The target, a thioesterase superfamily protein from Lactobacillaceae: MATINCNDTLAVACHRIFAADLNEHGTLFGGRILDLVDREASIAAMRVERQTVVTATFDHVDFVAPFKIDDSMCLEAYVTGFGSRSIEVFAKVTGEHLKTGDRFLGFTCFATFVIDEPDAQVKFEQVIPTTPEQQQTCAHYADRVALRRQTRQASLALSQHIDTAFPWSNKN

The starting design, a 63-residue helical minibinder: NSDSLNAKVTAALSRARKRIKKMREDGEGSSKKYKELAFLFKAAMQDDNDPEAMKKLIKLLKQ

Structure prediction before any mutation:
Amino acid sequence: MATINCNDTLAVACHRIFAADLNEHGTLFGGRILDLVDREASIAAMRVERQTVVTATFDHVDFVAPFKIDDSMCLEAYVTGFGSRSIEVFAKVTGEHLKTGDRFLGFTCFATFVIDEPDAQVKFEQVIPTTPEQQQTCAHYADRVALRRQTRQASLALSQHIDTAFPWSNKN
Amino acid sequence: NSDSLNAKVTAALSRARKRIKKMREDGEGSSKKYKELAFLFKAAMQDDNDPEAMKKLIKLLKQ
């Protein structure tokens, strides 16, 4: 019965926010957050299975509060569940107002990574939470998998109607 | 038995990947069949216990 602790997968990065990262409203671009999350979350995923992973989906993405100049952000990502070839990671970004020291939650999501090898197998049977937060994020893994399954069925139906022609083409 | 089922799942996924690659090389990347096959392959890779995705995938591979 092989297990791995959430903390054994924990990836952490801290960044100071500079003007080049801000939109016209003086807040950090949401796409920049997702870029950093994807990078850090993939580290957590690769600690479960030491093979190249690809990002399959982001879900439960919540932009909770904006990040501004004179803020820092601390990204934490850890594994919350897995299948044979898929690895789920919870990511959060905590902000700090550097001039006051006040901290706030700015962003959360779940990311799913896939080992792009059909014969790959995650060798662990269970991920073990050790903090109250981790207990909550891990406890609902099965519910999130079920919701993703439903969403994928709807997405497949929609995908049959998505036009891949050039948007300026008038071919029927 | 999980080992026997996993071997069958792995074989089907390997066949699907190969067929998707060939269809892409043959210029079929915009076809309805390609879109469905590619989507079901990705779904099955993400979720071992999605029997509908795997069932549909295997059906498409027989065509």
């Amino acid at each position: 019965m092989a297990t791995i602790n959430c903390n054994d997968t924990l990836a952490v990065a801290c960044h100071r926010i500079f003007a080049a990262d801000l939109n016209e409203h003086g807040t950090l671009f949401g796409g920049r957050i997702l870029d950093l999350v994807d990078r850090e979350a993939s580290i957590a995923a690769m600690r479960v299975e030491r093979q190249t992973v690809v990002t399959a989906t982001f879900d439960h993405v919540d932009f909770v509060a904006p990040f501004k100049i004179d803020d820092s952000m601390c990204l934490e990502a850890y594994v919350t569940g897995f299948g044979s070839r898929s690895i789920e990671v919870f990511a959060k970004v905590t902000g700090e107002h550097l001039k006051t020291g006040d901290r706030f939650l700015g962003f959360t999501c779940f990311a799913t990574f896939v080992i792009d090898e059909p014969d790959a197998q995650v060798k662990f049977e269970q991920v073990i939470p050790t903090t109250p937060e981790q207990q909550q994020t891990c406890a609902h893994y099965a519910d999130r998998v079920a919701l993703r399954r439903q969403t994928r069925q709807a997405s497949l139906a929609l995908s049959q109607h998505i036009d891949t022609a050039f948007p300026w083409s008038n071919k029927n | 038995n999980s080992d026997s089922l996993n071997a069958k799942v792995t074989a089907a996924l390997s066949r699907a990947r190969k067929r998707i690659k060939k269809m892409r090389e043959d210029g079929e990347g915009s076809s309805k069949k390609y879109k469905e096959l590619a989507f079901l392959f990705k779904a099955a890779m993400q979720d071992d216990n999605d029997p509908e995705a795997m069932k549909k995938l295997i059906k498409l591979l027989k065509q």

The target's site includes a helix bearing Arg149, Arg152, Leu156 and Gln160, strands bearing Ala56, Ser86, Thr112 and Val114, and loops at Ser84–Arg85, Ile115–Gln121 and Ile162–Thr164. All structures and effects described here are computed, not measured. Each mutant is made from, and compared with, the best design so far, called the reference.

Binder Arg17 forms salt bridges with target Asp116 and Glu117, binder Phe39 lies against target Arg152, Ser155 and Leu156, and binder Ala43 grazes that arginine. Would R17V, F39I and A43D together tighten or loosen the grip?

Result: Loosen it greatly, in the prediction. No reliable bound arrangement emerges. Losing the salt bridges or the aromatic ring could be responsible, but the substitutions cannot be separated.

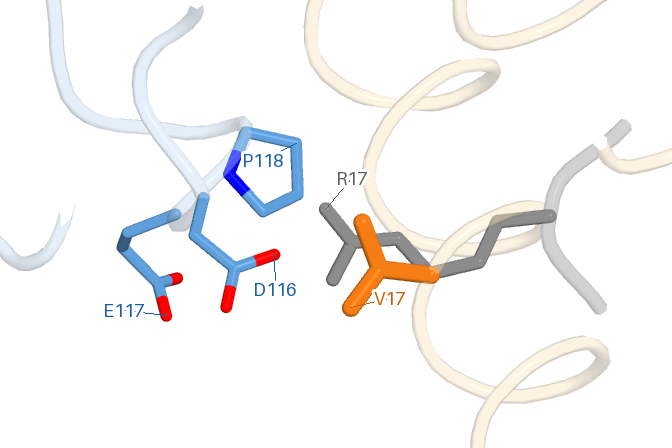
R17V near target Asp116, Glu117 and Pro118, with the old side chain gray, the new one orange and target residues blue. Dashes in these pictures mark polar contacts in a single prediction; some don't hold up in repeat predictions, and the text doesn't count them.

Asp50, in a binder loop, rests on target Arg149 and pairs with target Arg152. Where does the D50Q mutant stand relative to the reference?

Result: Behind it in predicted binding, with no trustworthy pose. Glutamine is polar but neutral, which suggests that the negative charge matters beside these arginines.

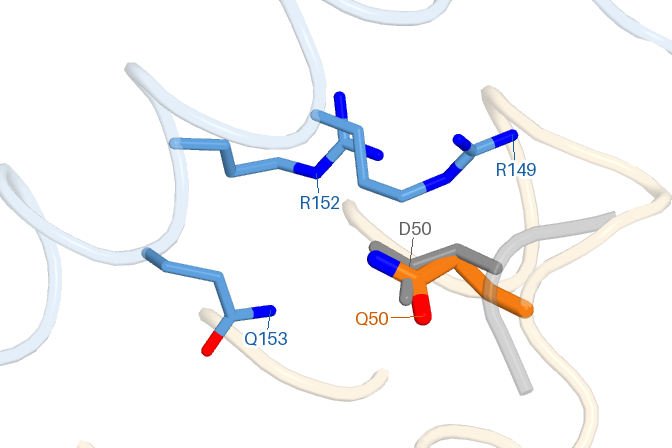
D50Q with target Arg149, Arg152 and Gln153.

Binder Gln46 contacts target Ala56 and Val114, while binder Asp48 hydrogen-bonds to target Ser84 and pairs with target Arg85. If we introduce Q46I and D48N, does binding go down?

Result: Yes, it is predicted to drop. Ile46 trades Val114 for Arg152, and Asn48 makes only hydrogen bonds where there was a salt bridge. Binder Asp50 also loses its bridge to Arg152, so weaker charge pairing is a plausible cause.

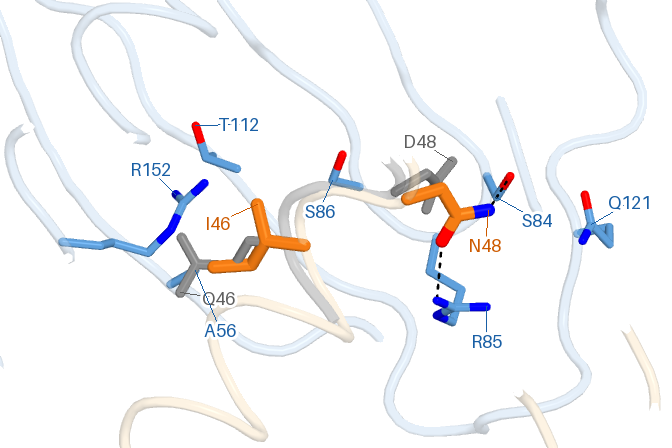
Q46I and D48N with target residues including Ala56, Ser84, Arg85 and Arg152.

Lys35, on the binder's second helix, hydrogen-bonds to the backbone of target Ile162. Would you expect K35E to loosen the hold?

Result: No, the modelled hold is about the same, and the reference stays. Glu35 only brushes target Thr164. The lost bond may be worth little, or new contacts with target Arg85 and Pro118 may compensate.

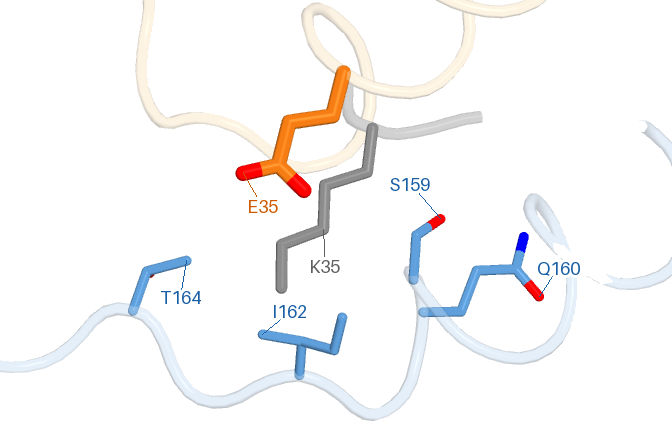
K35E with target Ser159, Gln160, Ile162 and Thr164.

Ala53, on the binder's third helix, has no lasting contact with the target. Would A53V hurt how the binder sticks?

Result: No, it is predicted to help, and this mutant becomes the reference. Val53 reaches target Arg152. An arginine has a hydrocarbon stem as well as a charged tip, and the larger nonpolar side chain probably gives it something to lean on.

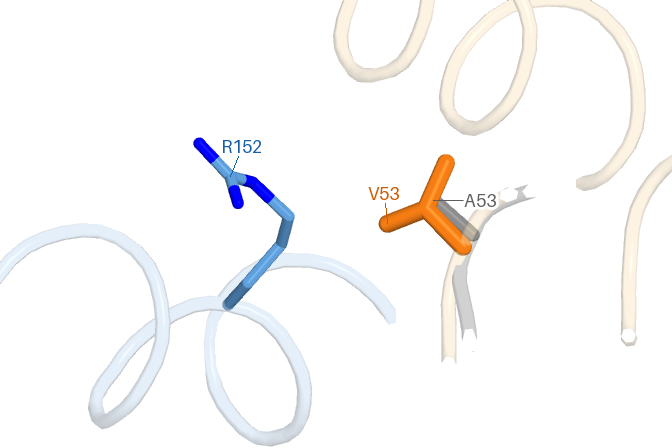
A53V with target Arg152.

Binder Phe39, Ala43 and Asp50 all meet target Arg152, through packing, a light touch and a salt bridge respectively. Is a mutant with F39Y, A43L and D50S worth synthesizing for tighter binding?

Result: No, it is expected to bind far worse. Leu43 presses against Arg152, but Tyr39 keeps only target Leu156, and Ser50 has no stable partner. Removing the charge at 50 likely contributes, as D50Q suggests.

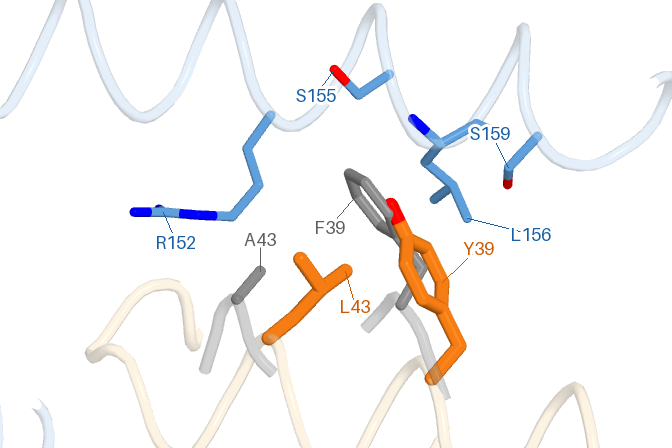
F39Y and A43L with target Arg152, Ser155, Leu156 and Ser159.

In the current reference, neither binder Asn6 nor Ala38 touches the target consistently. Would N6R with A38V tighten or loosen the grip?

Result: Tighten it, by prediction, so both are carried forward. Val38 stays out of contact, and Arg6 sits near target Arg85, a like charge. Binder Glu36 gains contact with target Gln160, but the contacts do not clearly explain the improvement.

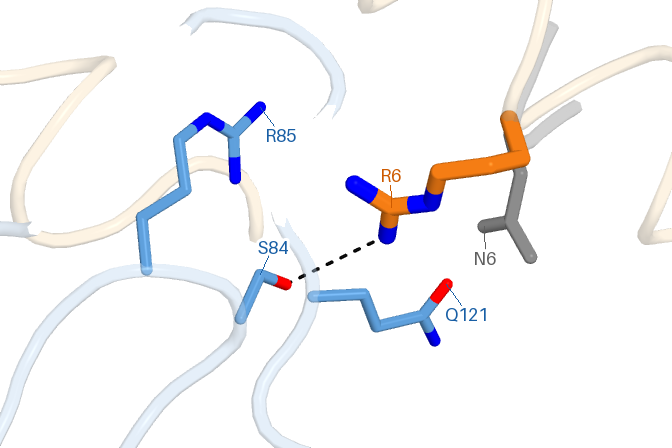
N6R with target Ser84, Arg85 and Gln121.

Binder Leu13 rests on target Pro118, binder Phe39 spans the target helix from Arg152 to Ser159, and binder Asp50 pairs with Arg152. Where does a mutant with L13F, F39W and D50N stand?

Result: Far behind the reference in predicted binding, with no dependable pose. The larger rings may crowd the interface, and asparagine again removes the charge at 50.

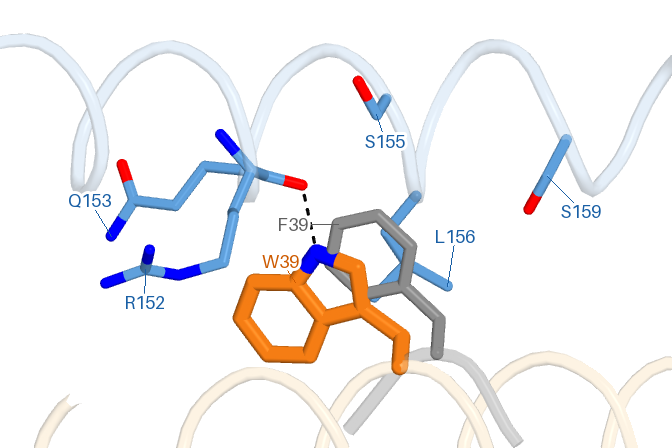
F39W with target Arg152, Gln153, Ser155, Leu156 and Ser159.

Binder Arg17 holds target Asp116 by a salt bridge and a backbone hydrogen bond, while binder Leu40 just reaches target Leu156. With R17T and L40S, does binding go down?

Result: Yes, the computed binding drops sharply. Thr17 only skims target Pro118, and Ser40 remains marginal. A short, neutral side chain cannot replace arginine's bonds, which is the likely cause, although Ser40 might also unsettle the binder's fold.

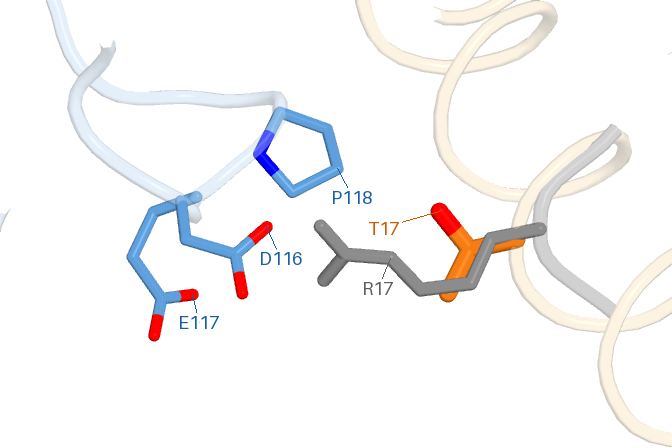
R17T with target Asp116, Glu117 and Pro118.

Binder Thr10 lies on target Pro118 and Asp119, binder Ser14 grazes that proline, and binder Gln46 contacts target Ala56, Ser86 and Val114. Would you expect T10V, S14K and Q46E to loosen the hold?

Result: No, they are predicted to tighten it, and all three join the reference. Val10 keeps the same partners, while Lys14 covers Pro118 and forms a salt bridge with Asp119. Glu46 retains its backbone bond to Ser86, lies on target Thr112 and Val114, and pairs with target Arg152. The added charge pairs probably help, though no substitution can be credited alone.

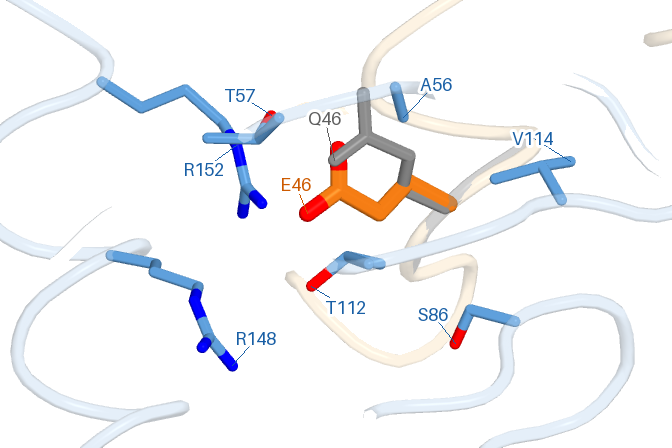
Q46E with target residues including Ser86, Thr112, Val114 and Arg152.

Binder Lys18 makes no regular target contact, and binder Glu52 only brushes target Gln153. Would K18R and E52D hurt how the binder sticks?

Result: No, the prediction shows no real effect, and neither is kept. Both preserve charge and leave the contacts as they were, as suits positions at or beyond the rim.

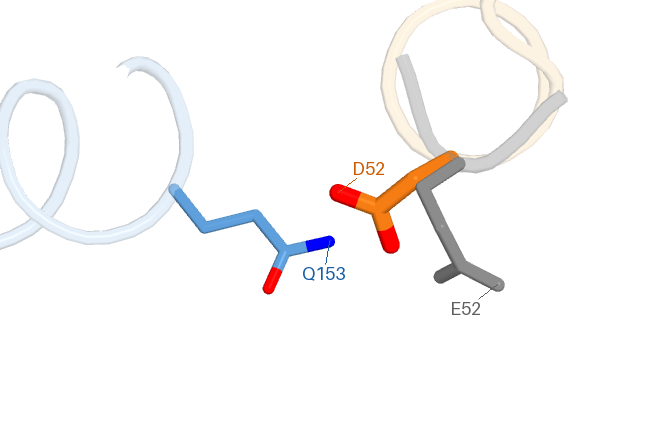
E52D with target Gln153.

Binder Lys35 touches target Gln160 and bonds to the target backbone at Ile162, while binder Glu36 lies on target Leu156 and hydrogen-bonds to Gln160. Is the K35R, E36K mutant worth synthesizing?

Result: Probably not, since predicted binding looks unchanged. Arg35 keeps the backbone bond, while Lys36 hardly meets either former partner. This edge of the site seems tolerant.

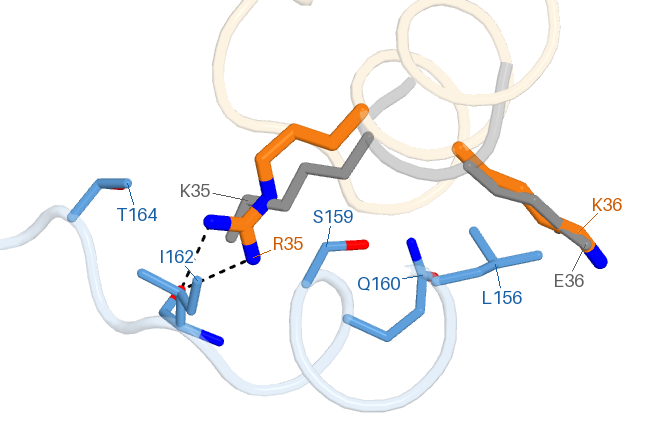
K35R and E36K with target residues including Leu156, Gln160 and Ile162.

Binder Lys32 rests on target Gln160, and binder Asp47 forms salt bridges with both target Arg149 and Arg152. Would K32E and D47K tighten or loosen the grip?

Result: Loosen it greatly, according to the model, which finds no convincing pose. Lysine at 47 would face two positive charges, making repulsion the likeliest reason, though K32E is not tested alone.

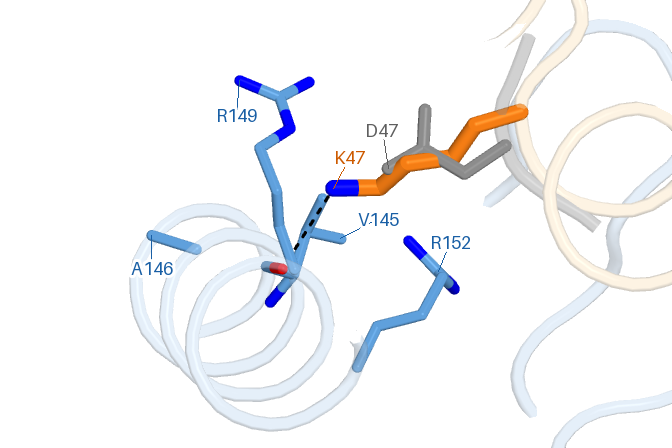
D47K with target Val145, Ala146, Arg149 and Arg152.

Binder Val10 sits on target Pro118 and Asp119, and binder Asp47 still pairs with the two helix arginines. Where does the V10R, D47Y mutant stand?

Result: Far behind the reference in predicted binding. Tyr47 contacts target Gly83, Val145 and Arg149 and hydrogen-bonds to target Tyr141, but both salt bridges are gone. Arg10 lands near the positive target Arg85, and binder Arg6 loses its bonds to the backbone of target Asp119 and Ala120. The new packing apparently cannot offset these changes.

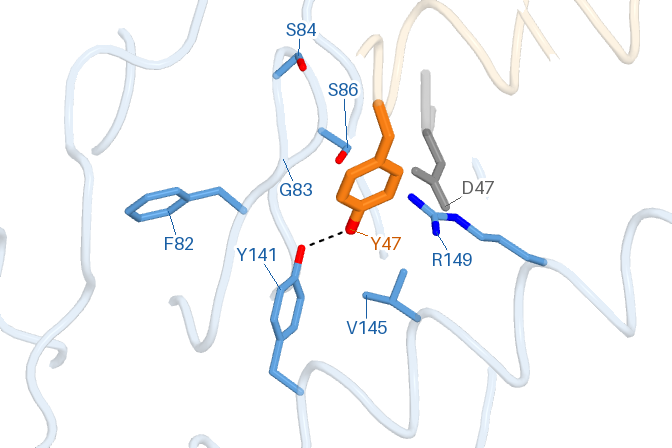
D47Y with target residues including Gly83, Tyr141, Val145 and Arg149.

Binder Ala7 has no persistent target contact, while binder Lys35 meets target Gln160 and Ile162. If we introduce A7K and K35R, does binding go down?

Result: No, it is predicted to hold steady, and the reference is retained. Lys7 finds no partner. Arg35 bonds to the target backbone at both Ser159 and Ile162 without evident benefit, consistent with a permissive position.

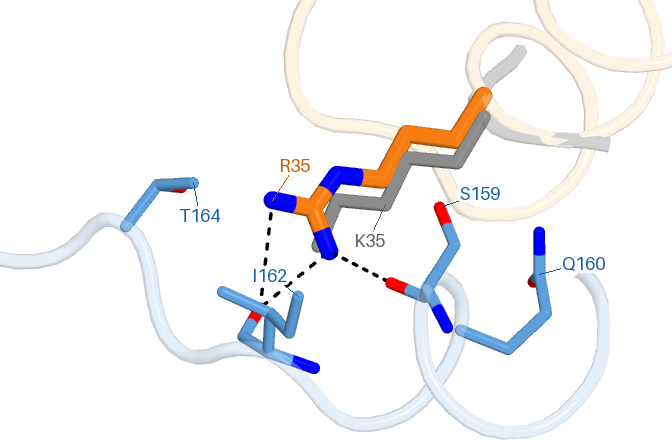
K35R with target Ser159, Gln160, Ile162 and Thr164.

Binder Glu36 contacts target Leu156 and Gln160, while binder Leu40 and Ala43 lightly touch target Leu156 and Arg152 respectively. Would you expect E36D, L40F and A43P to loosen the hold?

Result: Yes, the modelled hold loosens greatly. Phe40 and Pro43 both press on Leu156, but Asp36 scarcely reaches Gln160 and binder Lys35 loses its contacts. Proline lacks the backbone hydrogen that a helix needs, so distortion of the second helix is a reasonable suspect.

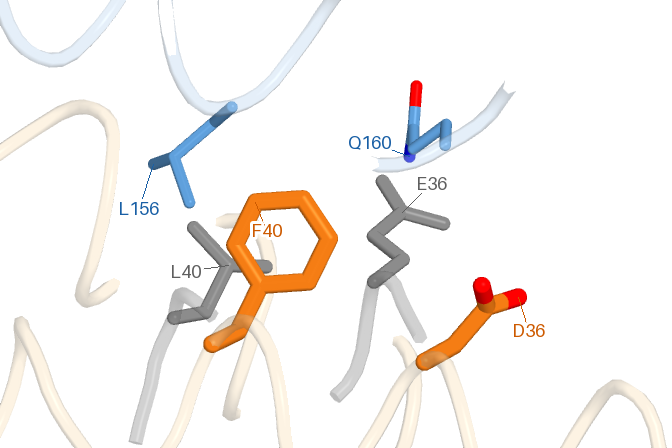
E36D and L40F with target Leu156 and Gln160.

The best design carries N6R, T10V, S14K, A38V, Q46E and A53V. It is predicted to bind far better than the starting design, with a confidently modelled interface.

Its sequence: NSDSLRAKVVAALKRARKRIKKMREDGEGSSKKYKELVFLFKAAMEDDNDPEVMKKLIKLLKQ

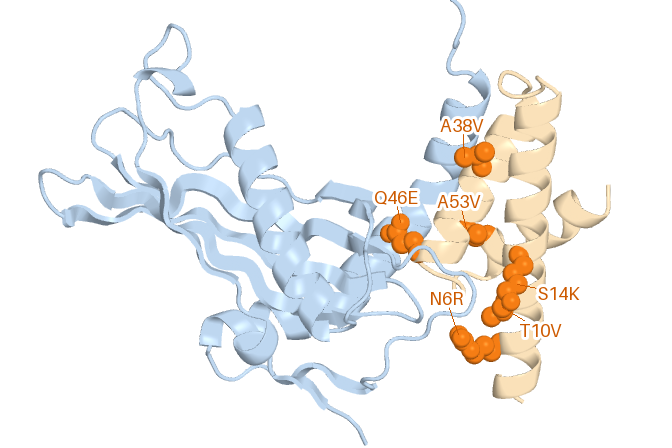
The final complex, with the target pale blue, the binder pale orange and side chains that differ from the start as orange spheres.

The predictions favor a binder that matches this target's charges. Acidic side chains at binder positions 46, 47 and 50 meet target Arg152, with 47 also reaching Arg149, and binder Asp48 meets target Arg85. Basic side chains at binder 14 and 17 pair with target Asp119 and Asp116. Nonpolar packing completes the interface: binder Val10, Leu13 and Met45 on target Pro118, and binder Phe39 and Val53 along the target helix. Binder positions 7, 18, 35 and 52 appear to tolerate the changes tried.

The predictions argue against removing the negative charge at binder 47, 48 or 50, shortening Arg17, replacing Phe39, or putting aspartate, leucine or proline in place of Ala43. Of these, only the loss at 50 is tested alone, so the others remain inferences from combined substitutions.